An arginine stands out on one helix of the target, a cytotoxin from Selenomonadales (the sequence may be just one domain). Around it lie hydrophobic side chains, a second helix and a short strand. The binder is a nanobody. All structures and binding effects here are computed; none has been measured.

Target: MPKISRSDKFIKELRKLVGKGVLTIEQVEKFLRLIEENPRHPSLRIKKIQGTADIFEASVNMSVRVSFQYIKPDTVYLRNIGEHDMTLKRP

Starting nanobody: EVQLVESGGGLVQPGGSLRLSCVGSGRTSSILYMGWYRQAPGQEPEFLARILLGVFPEYADSVKGRFTISRDLAKSTVYLQMDYLKPEDTAVYYCNAELIRRGEEAWGQGTQVTVSS

The predicted pose of the binder on its target:
């Protein structure tokens, strides 16, 4: 099972999204559980972000995405969380 | 509102272990951190541990390696496993939740831990 780490920026962005009402803490917790236990689950819709060498995107809900990297040997590093277009522009 | 209820405190001999539990109820979807503090008589409260989003633990230096925080993802429950207990760990232990809105938090009523021969 992967280790999960996160940027400080990820936490700041998460607070803003919850304050806007487009994300709940429960949704993030369920997302993190999927990353740990079933990272190939189709609802995550993992794909590489075009224009990057090693940054990927996953879905938290219909409008909110997380950008992340795989860090050897076993870590998923969460970079940003945002509404769909934000994570593509600022991976 | 969020309500927190602690359990698992008691009397234990030096070198022993206890596991504290904290069950949250109410608007638990607003909880960003759950964690633990303790307070001995006549002293300021001391931060021990907290867990962000159920997966990112943080510990005070005084308890690293002896205390472990974890969360039951199916329940709004956080645990504090306390190993190698010492007499100086004697205190009332409080569960705390930090909410997504800054400055908002909830506290449990506390559970007594006494480490004594």
């Amino acid at each position: 099972m992967p280790k999960i780490s996160r940027s400080d920026k990820f936490i700041k962005e998460l607070r803003k999204l919850v304050g806007k009402g487009v994300l709940t803490i429960e949704q993030v917790e369920k997302f993190l559980r999927l990353i740990e236990e079933n990272p190939r689950h189709p609802s995550l819709r993992i794909k590489k972000i075009q224009g990057t060498a090693d940054i990927f995107e996953a879905s938290v809900n219909m409008s909110v995405r997380v950008s992340f990297q795989y860090i050897k040997p076993d870590t998923v590093y969460l970079r940003n969380i945002g509404e769909h277009d934000m994570t593509l522009k600022r991976p | 509102e969020v309500q927190l209820v602690e359990s698992g405190g008691g009397l234990v001999q030096p070198g022993g272990s206890l596991r504290l539990s904290c069950v949250g109820s109410g608007r638990t979807s607003s909880i960003l951190y759950m964690g633990w503090y303790r307070q001995a008589p006549g002293q300021e409260p001391e931060f021990l541990a907290r867990i962000l989003l159920g997966v990112f633990p943080e510990y005070a230096d005084s308890v690293k390696g002896r205390f472990t925080i974890s969360r039951d993802l199916a329940k709004s429950t956080v645990y504090l496993q306390m190993d190698y207990l010492k007499p100086e760990d004697t205190a009332v232990y409080y569960c705390n939740a930090e909410l997504i809105r800054r400055g908002e938090e909830a506290w449990g009523q506390g559970t007594q831990v006494t480490v004594s021969s």

Numbering is sequential along each chain, with no antibody scheme. The arginine is target R15, and residues not marked as the target's are the binder's. Each round alters the baseline, the best design so far.

## Round 1

Problem: In CDR1, I31 grazes target I25 and Y33 grazes target R15. What is your verdict on I31E with Y33N?

Solution: Very unfavourable; predicted binding drops steeply, and no reliable pose emerges. Polar replacements may unsettle the loop, but either could be responsible.

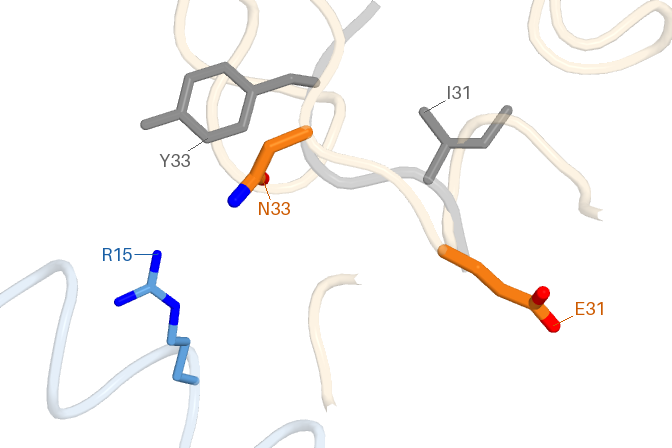
Y33N and I31E near target R15, with old side chains gray, new ones orange and target residues blue. These views use one predicted model apiece and draw its polar contacts as dashes; the discussion ignores those that don't recur across predictions.

## Round 2

Problem: S29 brushes target I25, and L52 in CDR2 rests on target I11. Would S29G with L52I give a stronger or weaker binder?

Solution: Neither; the prediction is comparable, and the baseline stays. G29 still brushes target I25, while I52 only skims target R6 and I11. That looser packing seems to cost little.

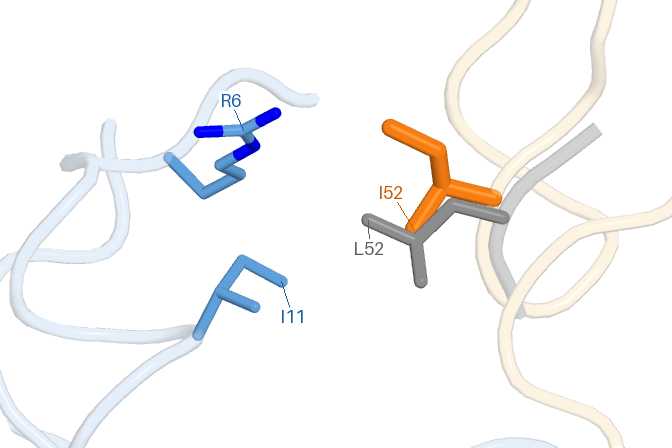
L52I beside target R6 and I11.

## Round 3

Problem: G54 in CDR2 hardly reaches target E29. I100 in CDR3 lies against target R15 and V18, with a backbone hydrogen bond to R15. Are G54Y and I100V likely to reinforce the interaction?

Solution: Yes, greatly in the prediction, and both enter the baseline. Y54 lies along target E29, L32, R33 and E36, hydrogen bonding to E36 and the R33 backbone. V100 keeps the backbone bond and its contact with target V18. Tyrosine plausibly suits this mixed surface by offering both a ring and a hydroxyl, though its share is not isolated.

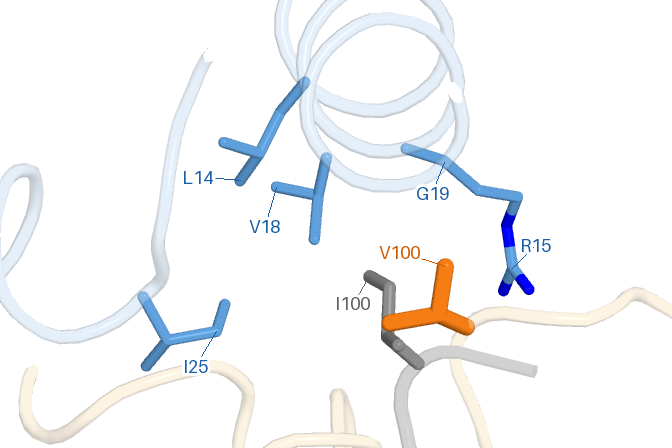
I100V among target L14, R15, V18, G19 and I25.

## Round 4

Problem: S29 sits lightly on target I25, and Y54 spans target E29, L32, R33 and E36. In your view, do S29D and Y54G make the binder stick better?

Solution: No, predicted binding is far worse. D29 touches as lightly as serine, while G54 retains only a faint contact with target E29. Losing the ring and its hydrogen bonds is the likelier cause.

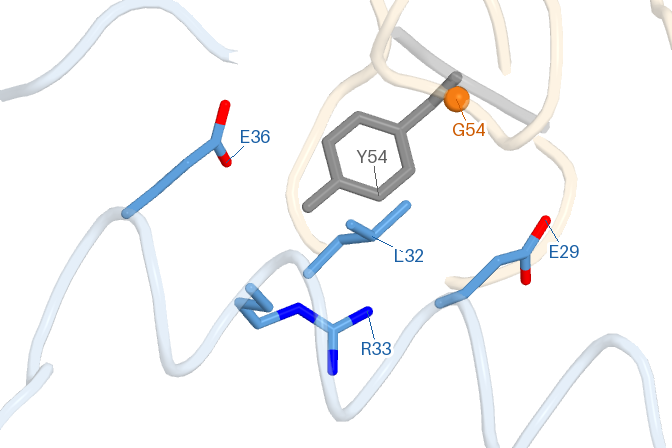
Y54G facing target E29, L32, R33 and E36.

## Round 5

Problem: L53 in CDR2 nestles against target I25, V28 and L32, and R101 in CDR3 grazes target R15. Is the binder worse after L53I and R101Y?

Solution: Yes, it is predicted to bind worse. I53 keeps those partners and adds target E29, while Y101 finds no lasting contact. The contacts do not clearly explain the decline.

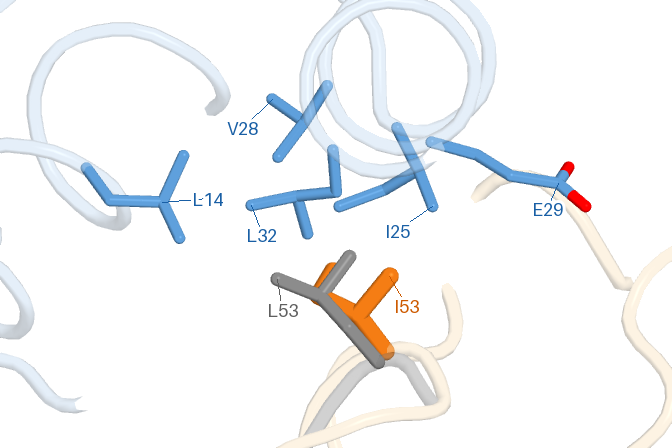
L53I among target L14, I25, V28, E29 and L32.

## Round 6

Problem: Y33 skims target I11 and R15, and E58 in CDR2 forms a salt bridge with target R6. How would you judge Y33L with E58Y?

Solution: Unfavourable; modelled binding goes down. L33 only brushes target R15, and Y58 makes no persistent contact. Losing the charge pair probably contributes.

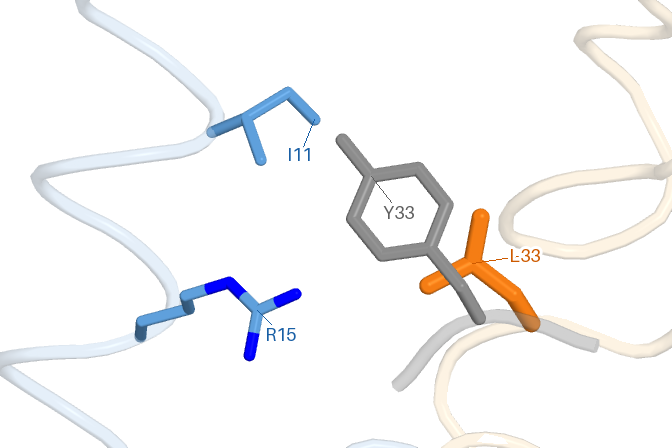
Y33L near target I11 and R15.

## Round 7

Problem: L53 sits against target I25, V28 and L32, and L99 in CDR3 makes a backbone hydrogen bond to target R15. Stronger or weaker with L53A and L99I?

Solution: Much weaker, as computed. A53 scarcely reaches target I25 and L32, and both I99 and V100 lose their backbone bonds to target R15. Alanine probably leaves the hydrophobic patch underfilled, and CDR3 may also shift.

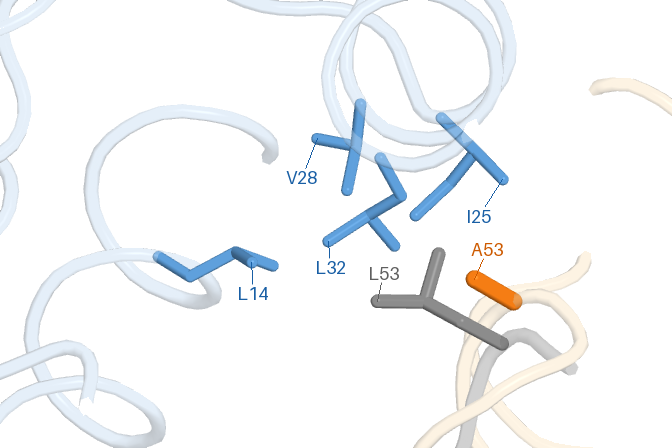
L53A facing target L14, I25, V28 and L32.

## Round 8

Problem: I31 grazes target I25, while L53 covers target I25, V28 and L32. Should I31F with L53I reinforce the interaction?

Solution: No, it is predicted to be undermined. F31 adds no packing, and I53 trades target L32 for E29. The E58 salt bridge and L99 backbone bond also disappear. Both variants with I53 fall behind, hinting that branching near the backbone fits poorly here.

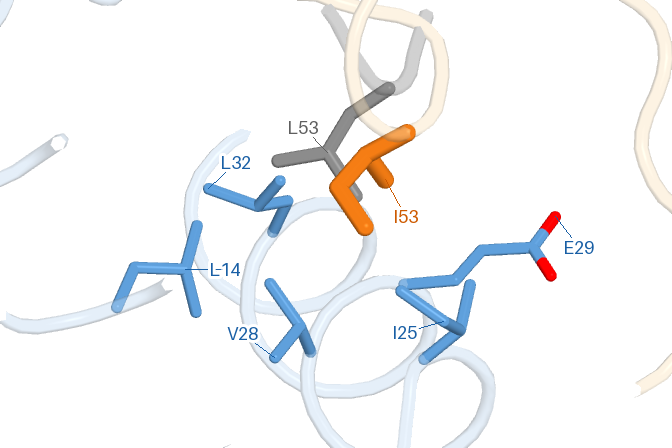
L53I beside target L14, I25, V28, E29 and L32.

## Round 9

Problem: The binder's L32, in CDR1, leans on target R15, and L53 meets target I25, V28 and L32. Would you expect L32E and L53F to improve binding?

Solution: No, predicted binding is much worse, with no dependable pose. Glutamate might seem a partner for arginine, but hydrophobic residues lie close by. Phenylalanine could also crowd position 53.

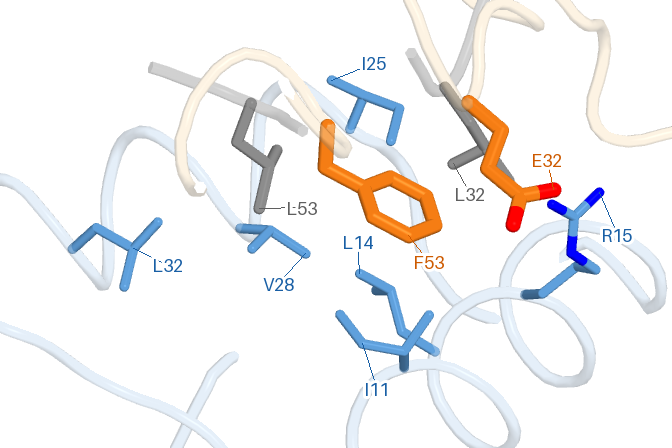
L53F and L32E laid onto the earlier design's pose, near target I11, L14, R15, I25, V28 and L32.

## Round 10

Problem: Again L32 rests on target R15, and L53 on target I25, V28 and L32. Do L32R and L53F leave a worse binder?

Solution: Yes, far worse in the prediction, and the pose is uncertain. Both charges at 32 have now accompanied F53, so the charge, the ring or both could be at fault.

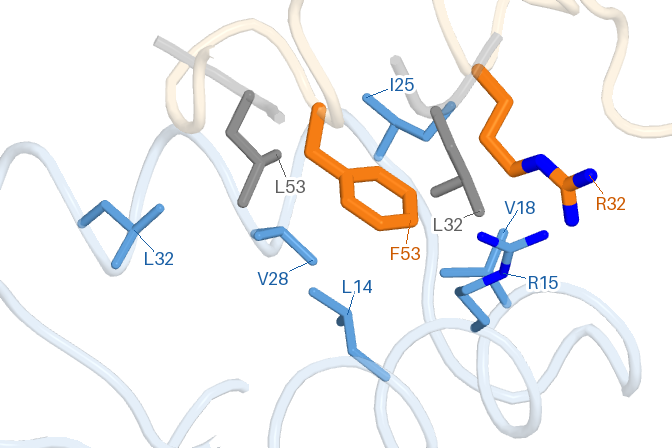
L53F and L32R near target L14, R15, V18, I25, V28 and L32.

## Round 11

Problem: L32 presses on target R15, and Y33 brushes target I11 and R15. What verdict fits L32T with Y33M?

Solution: Strongly unfavourable; computed binding falls, and no trustworthy pose is found. Position 53 is unchanged this time, suggesting that this stretch of CDR1 matters in itself.

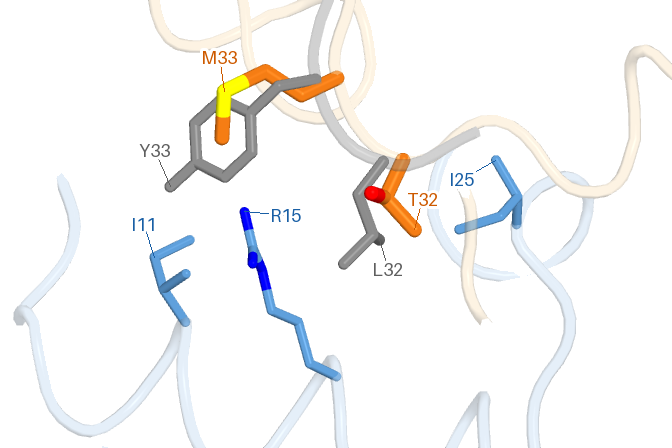
L32T and Y33M near target I11, R15 and I25.

## Round 12

Problem: L52 lies on target I11, and E58 pairs with target R6. Would you call the L52Q and E58S variant stronger or weaker?

Solution: Weaker, by prediction. Q52 keeps target I11 and hydrogen bonds to target R6, but S58 has no stable partner. The neutral bond apparently cannot replace the salt bridge.

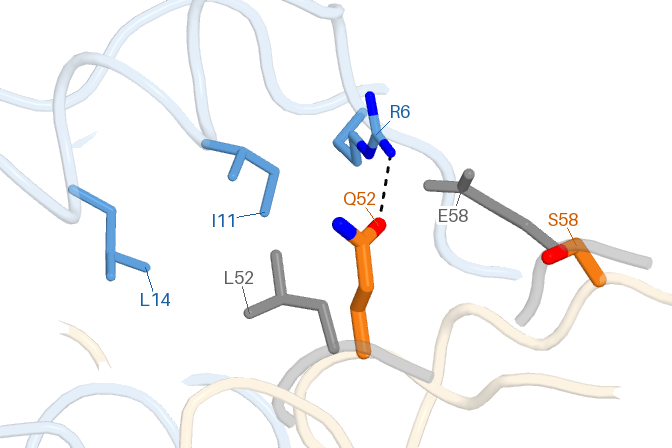
L52Q and E58S near target R6, I11 and L14.

## Round 13

Problem: L32 leans on target R15, while V55 in CDR2 just reaches target L32 and E36. Are L32F and V55F likely to reinforce the interaction?

Solution: Yes, predicted binding improves, and both join the baseline. F32 spreads across target I11, L14, R15 and I25, while F55 meets target I4, L32 and E36. Although L53 and Y54 give up target L32, both new rings plausibly bury more hydrophobic surface.

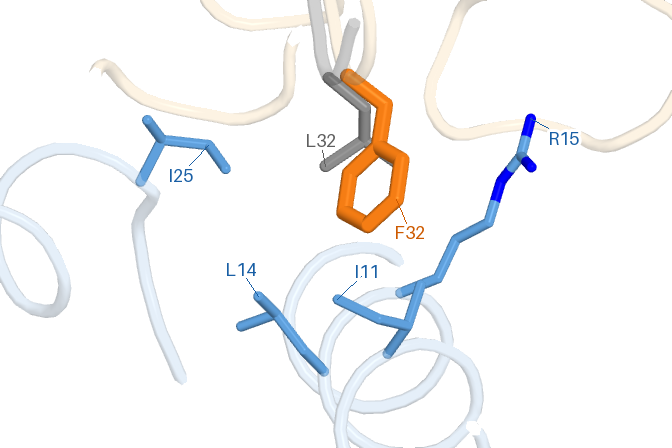
L32F among target I11, L14, R15 and I25.

## Round 14

Problem: L99 bonds through its backbone to target R15, which R102 in CDR3 only grazes. Do you think L99A and R102E help the binder stick?

Solution: No, modelled binding worsens. A99 keeps the bond, and E102 forms no salt bridge. Elsewhere, F56 loses target S5 and framework L73 loses target I25, so the effect may be indirect.

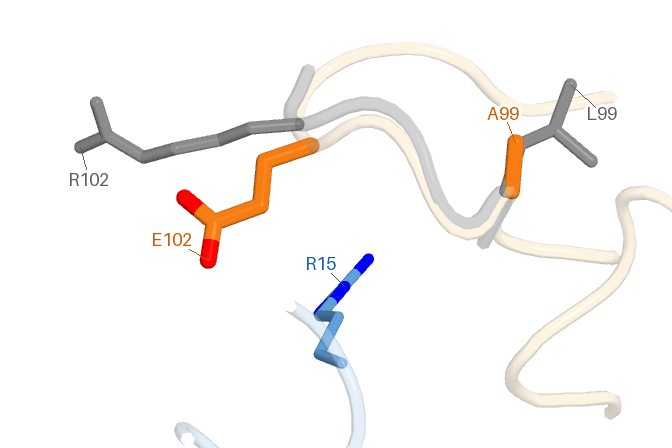
L99A and R102E near target R15.

## Round 15

Problem: F32 covers target I11, L14, R15 and I25, and E98 in CDR3 brushes target R15. Is the binder worse after F32W and E98K?

Solution: Yes, it is expected to bind worse. W32 misses target I11, K98 has no steady partner, and Y54 lets go of target R33. Tryptophan may be too bulky, or lysine unwelcome near the arginine.

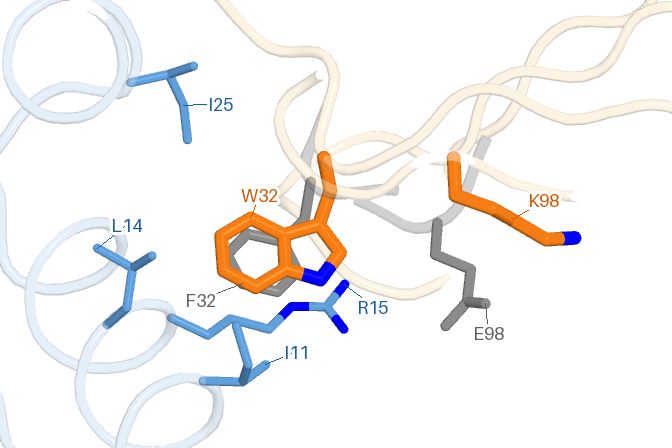
F32W and E98K near target I11, L14, R15 and I25.

## Round 16

Problem: F32 contacts target I11, L14, R15 and I25, while R102 skims target R15. Your verdict on F32L with R102P?

Solution: Very unfavourable; predicted binding falls sharply. L32 packs only against target R15, and P102 merely grazes it. Lost hydrophobic coverage is a likely cause, though proline may also distort CDR3.

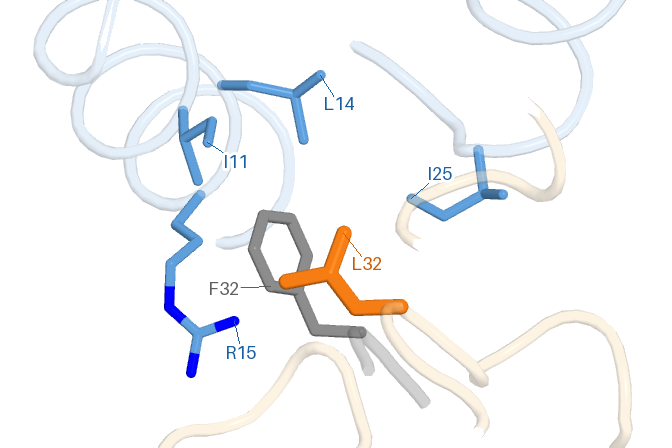
F32L facing target I11, L14, R15 and I25.

## Round 17

Problem: L53 rests on target I25 and V28. V100 meets target V18 and bonds through its backbone to target R15. Do L53Y and V100F make a stronger or weaker binder?

Solution: Far weaker in the model. Y53 keeps only target I25, and F100 loses the bond, just skimming target R15 and G19. One or both rings may be too large to seat.

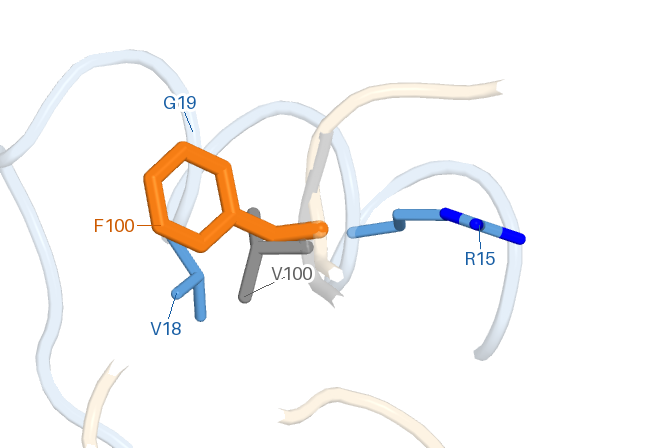
V100F near target R15, V18 and G19.

## Round 18

Problem: S30 in CDR1 has no regular target contact, and L52 lies on target I11. Will S30R and L52F reinforce the interaction?

Solution: Yes, predicted binding improves, and both are kept. R30 still has no regular contact, while F52 now reaches target L14, I25 and V28. That packing probably outweighs the loss of L99's backbone bond and R50's approach to the like-charged target R15, though an indirect contribution from R30 remains possible.

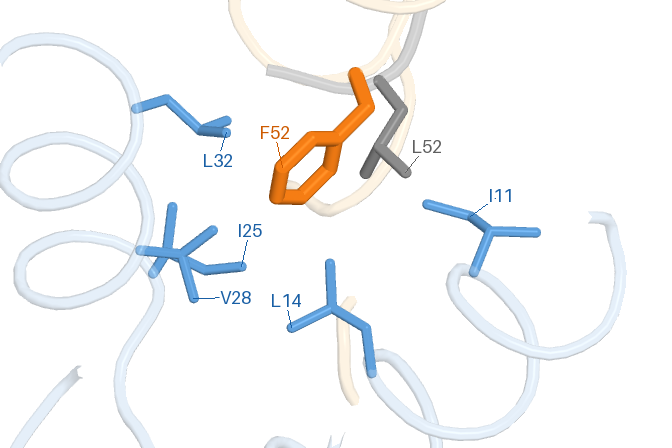
L52F among target I11, L14, I25, V28 and L32.

## What the predictions favour

The best design carries S30R, L32F, L52F, G54Y, V55F and I100V. Its interface is modelled with confidence, and its predicted binding is far better than the starting nanobody's.

Final nanobody: EVQLVESGGGLVQPGGSLRLSCVGSGRTSRIFYMGWYRQAPGQEPEFLARIFLYFFPEYADSVKGRFTISRDLAKSTVYLQMDYLKPEDTAVYYCNAELVRRGEEAWGQGTQVTVSS

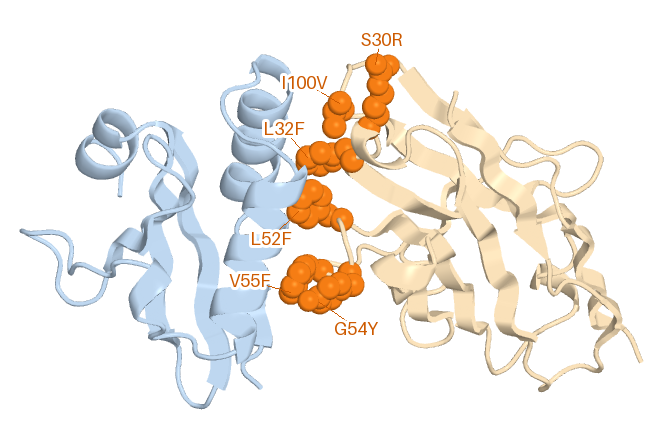
The final complex, with the target pale blue, the binder pale orange and side chains that differ from the start as orange spheres.

The predictions favour broad hydrophobic coverage. F32 and F52 cover the patch formed by target I11, L14, I25 and V28, while F55 and F56 bridge target I4 and L32. Tyrosine at 54 adds packing and hydrogen bonds at target R33 and E36. Aliphatic side chains suit 53 and 100, with leucine and valine in the best design. At the edges, E58 and E98 form salt bridges with target R6 and R15, and Y33 rests on the latter.

Because substitutions came in pairs, the cautions are inferences. The predictions disfavour charged, polar or oversized residues at 32, shrinking or branching 53, rings at 53 or 100, glycine at 54, and removing Y33 or either of those glutamates.